# Redesigning a helical minibinder for a dehydratase, one design at a time

The target is 4a-hydroxytetrahydrobiopterin dehydratase from Ignavibacteriota.

Target sequence: MSLLDKSELDKYSTEIKGWDFFDKKIFKEFVFKNFSDALSFTLQVGIESEKKDHHPDICLHSWNKVNITLSTHSQGGITKKDIELAKIIDEL

Starting binder, the first baseline: GEEEEERARELKRIVKNAVRRARRIARNAKDEDAVNEIFNIVKEALSALEEVAKDEEEMEKYALILYNEVRDILRALARRQREEEEEEQ

Here is the predicted structure of the unmutated complex.
């Protein structure tokens, strides 16, 4: 699995809506009605990450907000693994 | 005081019971339905914690204990299921 080039990054940025592509990573902030929903979402993301053996940075903050940051550290940037997990996270 | 100690015991009981149930489900897991069952247990426990906790700080304390314990349970389950799939290959 290799780093996505500029053409691929442009393509995926239009496919996965709401994700910011910046500084060799992608991130999105999710907002929930309450703390319980945010925490439950955080748990769900963690489990999908474990299933794929690919682990985002997950930050629950401001009680009801969860920021998800994805990158492939071993490659130093964004790979298909990041895009695939982002798509899974969007469906939770 | 007595009320604070009693509330703390109830909060701990809610977490302990939820974690115990989650462990039993994970131990007996046959398919992916176990994950959904555990998520439902977590949601039920979070609701119970909200009813008993006096403020946001107390709610966060016990909810995070619940989260950490259940996360470990689910991570172990996910690893076991991956290993079983690899053995079938």
């Amino acid at each position: 699995m290799s780093l996505l080039d500029k053409s691929e990054l442009d393509k995926y940025s239009t496919e996965i809506k709401g994700w910011d592509f910046f500084d060799k990573k992608i991130f999105k902030e999710f907002v929930f009605k309450n703390f319980s929903d945010a925490l439950s979402f955080t748990l769900q993301v963690g489990i999908e990450s474990e299933k794929k053996d690919h682990h985002p940075d997950i930050c629950l903050h401001s009680w009801n907000k969860v920021n998800i940051t994805l990158s492939t550290h071993s490659q130093g940037g964004i790979t298909k693994k990041d895009i695939e997990l982002a798509k899974i996270i969007d469906e939770l | 005081g007595e009320e604070e100690e009693e509330r703390a015991r109830e909060l701990k009981r809610i977490v302990k019971n939820a974690v115990r149930r989650a462990r039993r489900i994970a131990r007996n897991a046959k398919d992916e339905d176990a994950v959904n069952e555990i998520f439902n247990i977590v949601k039920e426990a979070l609701s119970a914690l909200e009813e008993v906790a006096k403020d946001e700080e107390e709610m966060e304390k016990y909810a995070l204990i619940l989260y950490n314990e259940v996360r470990d349970i689910l991570r172990a389950l996910a690893r076991r299921q991956r290993e079983e799939e690899e053995e079938e290959q």

Every structure and every binding outcome described here was computed; none was measured in a laboratory.

## E60R and Y67F

This design made two substitutions on the binder's helix 3, E60R and Y67F. For binding to the target, the pair was predicted to be strongly detrimental. In the baseline, the binder's E60 lay against the target's F35, while Y67 sat among the target's L39, T42 and L43. The model gave no reliable placement for either new side chain, so the contacts can't explain the loss or divide it between the two. The baseline stayed as it was.

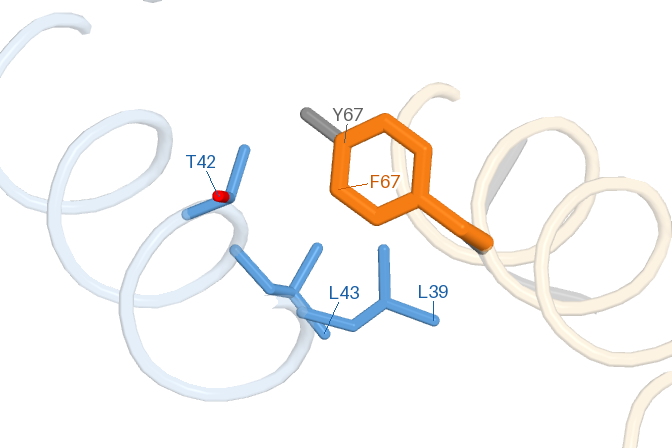
Close-up of Y67F beside the target's L39, T42 and L43, with the old side chain in gray, the new one in orange and the target's residues in blue. Throughout, dashed lines are the polar contacts of just the one model drawn; the discussion ignores those that don't recur across predictions.

## K43V

K43 sits on the binder's helix 2, at the edge of the contact surface. The predicted binding call for K43V against the target was a loss. Both the old lysine and the new valine made only glancing contact with the target's S40, so the interface looked much the same. One possible reason is that valine gives up a charge and offers only a greasy surface beside a polar serine. The substitution was not kept.

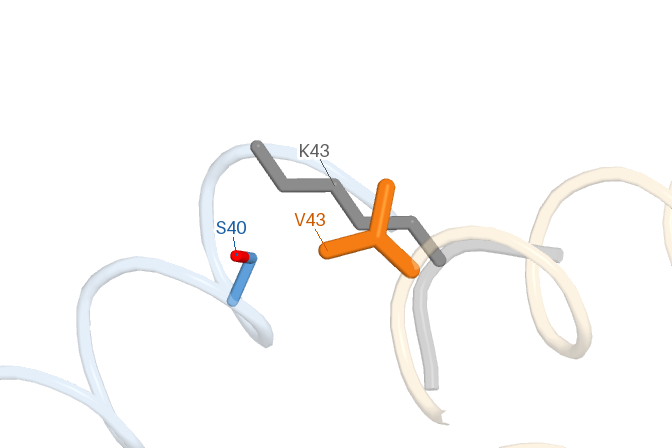
Close-up of K43V beside the target's S40.

## V35Y

V35 is also on helix 2, and in the baseline it had no lasting contact with the target. Against the baseline, V35Y was predicted to leave the binder a better binder. The new tyrosine rested against the target's I47 and K51, and the binder's E32 now formed a salt bridge with that same K51. The binder's A63 lost its contact with the target's F35. The likely benefit is size: a large aromatic ring reached target residues that valine did not. V35Y was carried forward into the new baseline.

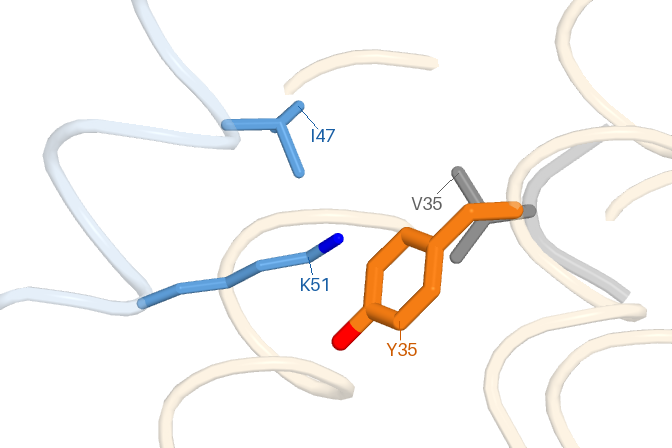
Close-up of V35Y beside the target's I47 and K51.

## E56D and R71M

Both positions are on the binder's helix 3. In simulations of the complex with the target, the variant carrying E56D and R71M was predicted to bind more favorably than the baseline. The shorter acid at 56 stayed against the target's W63, just as glutamate had. At 71, arginine had touched the target's L43, whereas methionine settled against the target's G46 and E50. The binder's A63 also regained its contact with F35. An uncharged, flexible side chain may suit the surface near G46 better, but the two substitutions were not tested apart. Both entered the baseline.

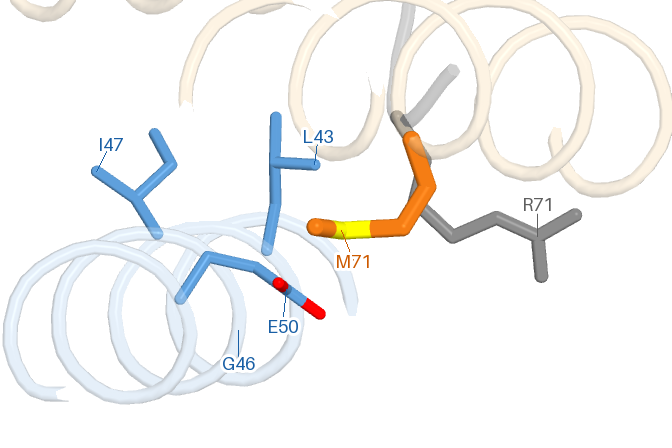
Close-up of R71M beside the target's L43, G46, I47 and E50.

## E50D

This substitution shortened an acidic side chain on the binder's helix 2. The E50D variant of the binder was predicted to keep its affinity. The binder's E50 had made a hydrogen bond to the target's S36, and the shorter D50 made no lasting contact at all. That bond therefore seems to have contributed little, perhaps because a polar link at the surface competes with water. With no gain predicted, the baseline kept E50.

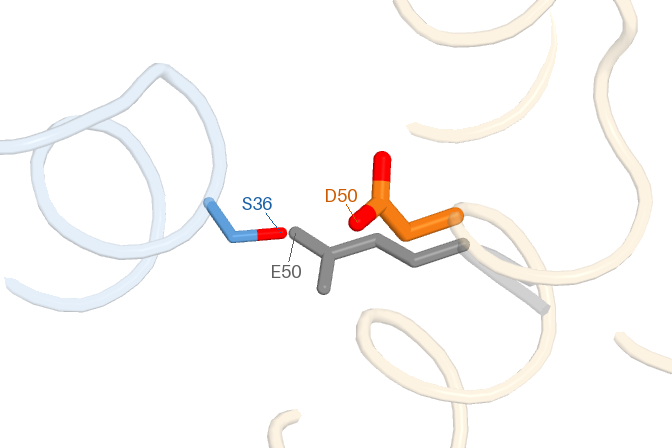
Close-up of E50D beside the target's S36.

## R82Q

R82 lies toward the end of the binder's helix 3. For binding to the target, R82Q was predicted to be strongly detrimental. Arginine had hydrogen-bonded to the backbone of the target's E50 and lain against the target's D53. Glutamine kept the hydrogen bond but lost the contact with D53. Glutamine is also neutral, so it probably suits this acidic patch less well than a positively charged arginine. R82 stayed.

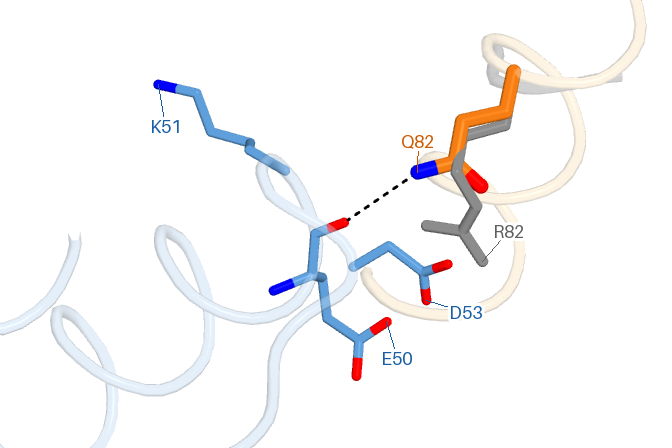
Close-up of R82Q beside the target's E50, K51 and D53.

## A63G

A63 sits on helix 3 and faced the target's F35. The predicted binding call for A63G against the target was a gain. Glycine has no side chain to speak of, and its own contact shrank to a light brush with the target's F35 and L39. Meanwhile the binder's M59 picked up the target's W63 in addition to F35. Removing a small side chain may have let the helix settle slightly differently, though the contacts only hint at this. A63G joined the baseline.

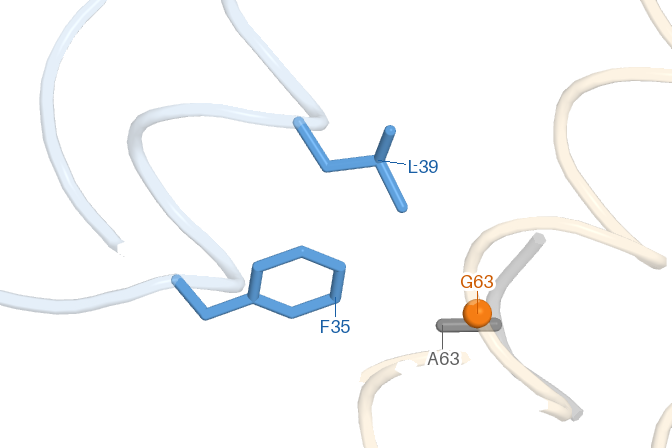
Close-up of A63G beside the target's F35 and L39.

## F39M, D56E and M71T

This design combined F39M on helix 2 with D56E and M71T on helix 3. Against the baseline, the combination was predicted to leave the binder a poorer binder. M39 touched the target's S40 and Q44, as phenylalanine had, and also reached L43 and I47. E56 remained against W63, and the binder's L46 gained contact with S36. T71, however, lost G46 and only grazed L43. The shorter, more polar threonine is a plausible weak point, but nothing here separates it from the other two. None was kept.

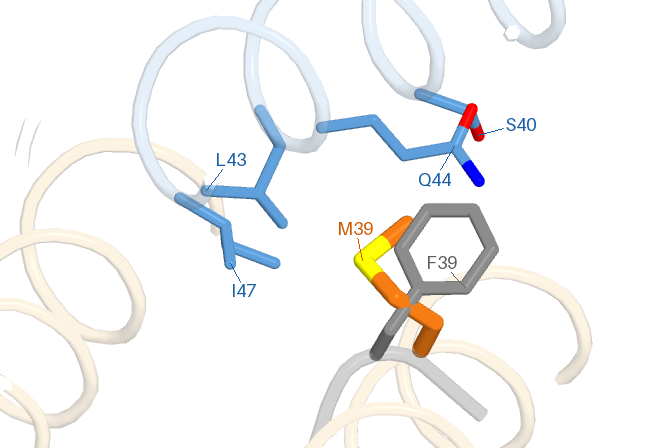
Close-up of F39M beside the target's S40, L43, Q44 and I47.

## R82Y

Position 82 was changed again, this time to an aromatic residue. In simulations of the complex with the target, the R82Y variant was predicted to bind less favorably than the baseline. By now R82 was modelled with a salt bridge to the target's D53 as well as its hydrogen bond to the backbone of E50. Tyrosine hydrogen-bonded to the backbone of E50, K51 and D53 and still lay against D53, but it could not supply the positive charge. Losing that charge probably outweighed the added hydrogen bonds. The baseline kept arginine.

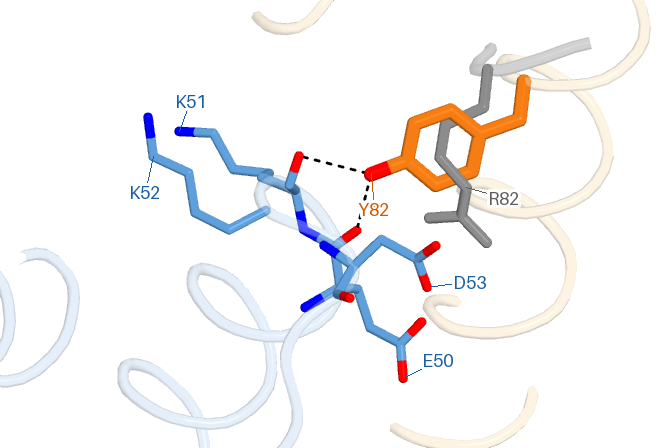
Close-up of R82Y beside the target's E50, K51, K52 and D53.

## M59R

M59, on helix 3, rested against the target's aromatic F35 and W63. The M59R variant of the binder was predicted to lose affinity. The arginine only skimmed F35 and no longer met W63, although the binder's F39 gained a contact with the target's I47. A charged side chain is probably a poor replacement for a greasy one beside these two aromatic residues. M59 was retained.

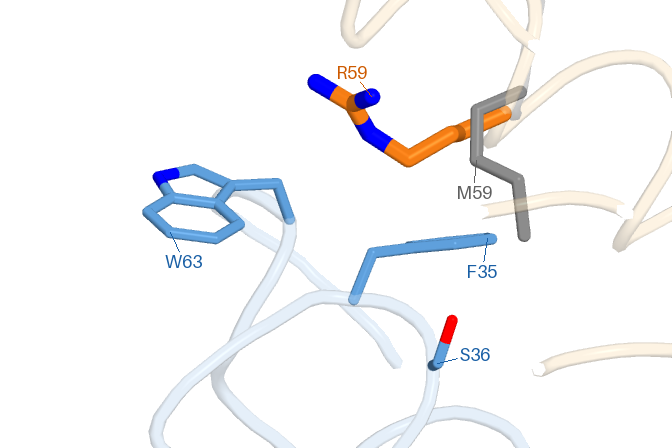
Close-up of M59R beside the target's F35, S36 and W63.

## R75L and R82F

This design replaced two arginines on helix 3 with hydrophobic residues. For binding to the target, R75L with R82F was predicted to be strongly detrimental. In the baseline, R75 formed a salt bridge with the target's E50, while R82 bonded to E50's backbone and paired with D53. Neither new side chain could be placed with any certainty. The simplest inference is that two positive charges facing acidic residues were lost together, though the share of each is unknown. Both arginines stayed.

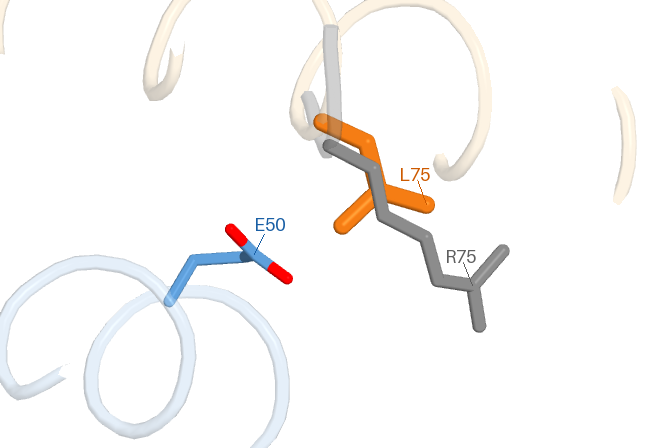
Close-up of R75L beside the target's E50.

## A48K

A48 is on helix 2 and had no lasting contact with the target. The predicted binding call for A48K against the target was no change. The lysine made no lasting contact either, which fits a position away from the interface, where even a new charge mattered little. The baseline kept alanine.

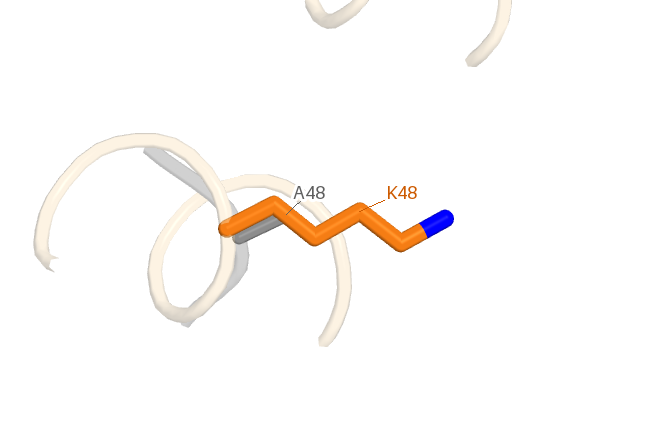
Close-up of A48K, with no target residue near enough to be drawn.

## L49M

L49, next along helix 2, likewise had no lasting contact with the target. Against the baseline, L49M was predicted to leave the binder an unchanged binder. Methionine made no lasting contact of its own. The binder's E60 did come to rest against the target's W63, but that brought no predicted benefit. Swapping one hydrophobic residue for another of similar size was probably too mild to matter here. L49 remained.

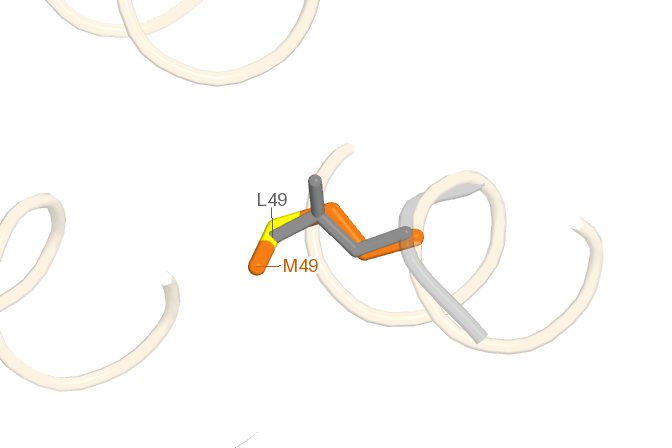
Close-up of L49M, with no target residue near enough to be drawn.

## M71L

This design replaced the methionine at 71 with another hydrophobic residue. In simulations of the complex with the target, the M71L variant was predicted to bind far less favorably than the baseline. Leucine only grazed the target's G46, where methionine had made firm contact. Around it, the binder's F39 gained I47 and V70 gained L43, while L74 lost L43. Leucine is stiffer than methionine and may fit this spot less easily, yet the contacts don't fully account for so large a drop. M71 stayed.

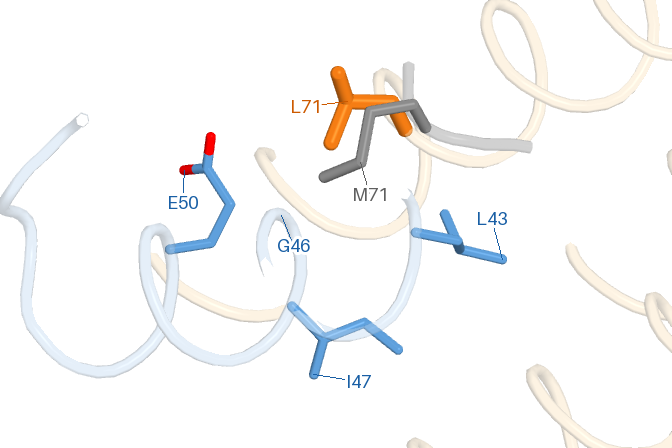
Close-up of M71L beside the target's L43, G46, I47 and E50.

## R82K

Here the positive charge at 82 was kept, but on a different side chain. The R82K variant of the binder was predicted to lose affinity. Lysine held the salt bridge with the target's D53 but lost the hydrogen bond to E50's backbone and the close contact with D53. The binder's L46 gained contact with S36, without rescuing the design. Charge alone thus seems not to be enough at this position. The baseline kept R82.

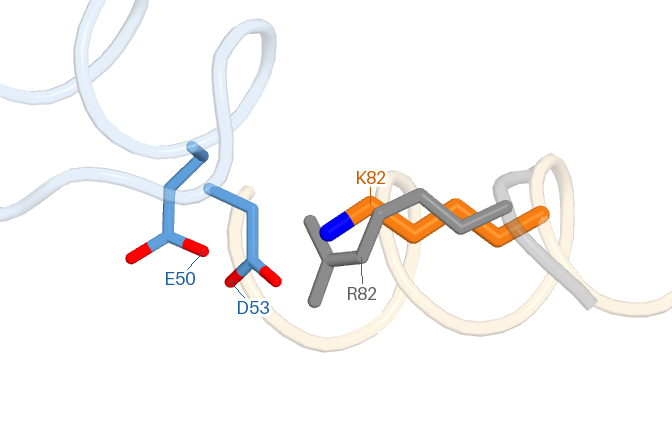
Close-up of R82K beside the target's E50 and D53.

## E50D, L64R and L74I

This design brought back E50D on helix 2 and added L64R and L74I on helix 3. For binding to the target, the combination was predicted to be beneficial. D50 again gave up the hydrogen bond to S36. R64 left F35, lay against the target's L60 and hydrogen-bonded to its backbone. I74 kept I47 and exchanged L43 for E50. Since E50D alone had been predicted neutral in an earlier baseline, the gain more likely came from L64R, L74I or both, but they were not separated. All three were carried forward.

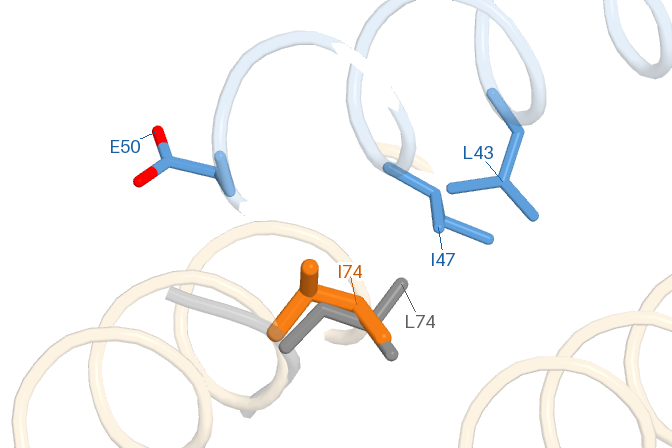
Close-up of L74I beside the target's L43, I47 and E50.

## E32D, D56K and R79K

E32D is on helix 2, and D56K and R79K are on helix 3. The predicted binding call for the three together against the target was no change. D32 only grazed the target's K51 and lost the salt bridge that E32 had made, probably because aspartate is shorter. K56 still lay against W63, and position 79 had no lasting contact before or after. The binder's L46 gained S36. Small effects may have cancelled out, so no single substitution can be called harmless. None was adopted.

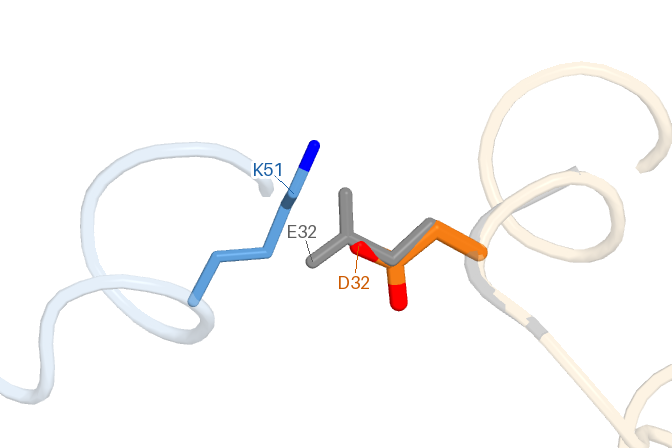
Close-up of E32D beside the target's K51.

## K43V and Y67L

This design paired the earlier K43V on helix 2 with Y67L on helix 3. Against the baseline, the pair was predicted to leave the binder a poorer binder. V43 grazed S40 just as lysine had, and L67 still sat against the target's L39, T42 and L43. The contacts therefore don't explain the loss, although K43V had also been predicted to weaken binding by itself. Neither substitution was kept.

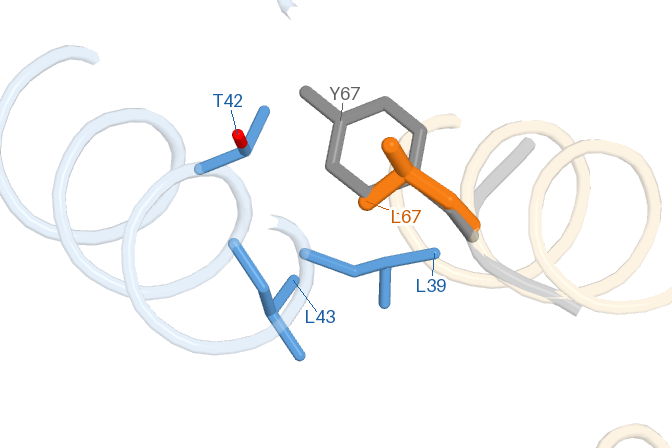
Close-up of Y67L, from the design that also carried K43V, beside the target's L39, T42 and L43.

## Y67L

Here Y67L was tried without K43V. In simulations of the complex with the target, the Y67L variant was predicted to bind as favorably as the baseline. Leucine kept contact with L39, T42 and L43, so a hydrophobic side chain without a ring or hydroxyl appears to serve here. This also points to K43V as the likelier source of the loss in the paired design. The baseline kept tyrosine.

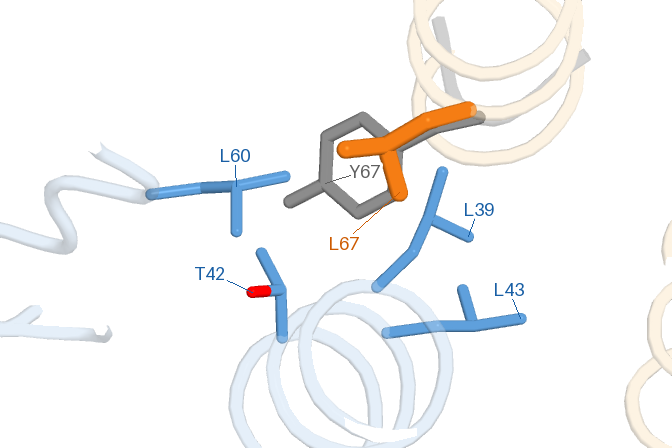
Close-up of Y67L beside the target's L39, T42, L43 and L60.

## The resulting binder

The best design overall was the one that introduced E50D, L64R and L74I on top of V35Y, E56D, R71M and A63G. It was predicted to bind far better than the starting binder, and its modelled interface was confident.

Final binder sequence: GEEEEERARELKRIVKNAVRRARRIARNAKDEDAYNEIFNIVKEALSALDEVAKDDEEMEKYGRILYNEVMDIIRALARRQREEEEEEQ

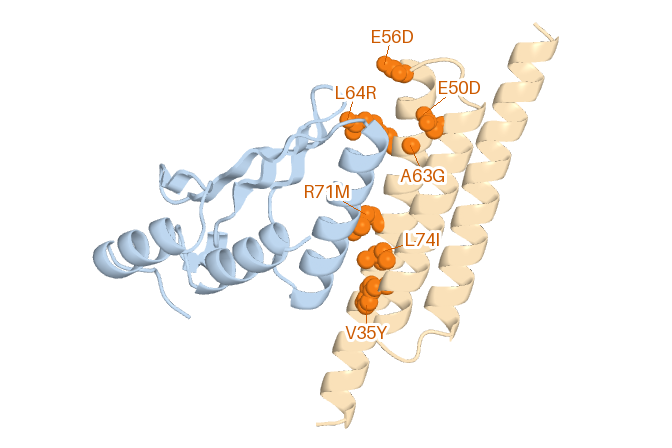
The whole final complex, with the target in pale blue, the binder in pale orange and the side chains that differ from the start shown as orange spheres.

## What this target wants from a binder

The predictions favor a binder whose helices 2 and 3 offer a hydrophobic middle flanked by well-placed charges. The clearest requirement is arginine at 82, facing the target's E50 and D53. Glutamine, tyrosine and lysine each lost predicted affinity there, which suggests that both the positive charge and the hydrogen bond matter. R75 pairs with E50 and is probably worth keeping too, though it was only replaced alongside R82.

In the middle, position 59 favors an uncharged, hydrophobic side chain such as methionine against F35 and W63. Position 71 favors methionine near G46: leucine was predicted to be much worse, and threonine did poorly in a combined design. Position 67 tolerates tyrosine or leucine against L39, T42 and L43. At the far end, tyrosine at 35 is favored for reaching I47 and K51, with E32 nearby to pair with K51, although that pairing may not be essential.

Glycine at 63 is favored over alanine. Arginine at 64 and isoleucine at 74 came with a predicted gain, but only together. Lysine at 43 looks better than valine, even though its contact is slight. The predictions advise against putting arginine at 59, or removing positive charge opposite E50 and D53. They also suggest expecting little from positions 48 and 49, which don't reach the target.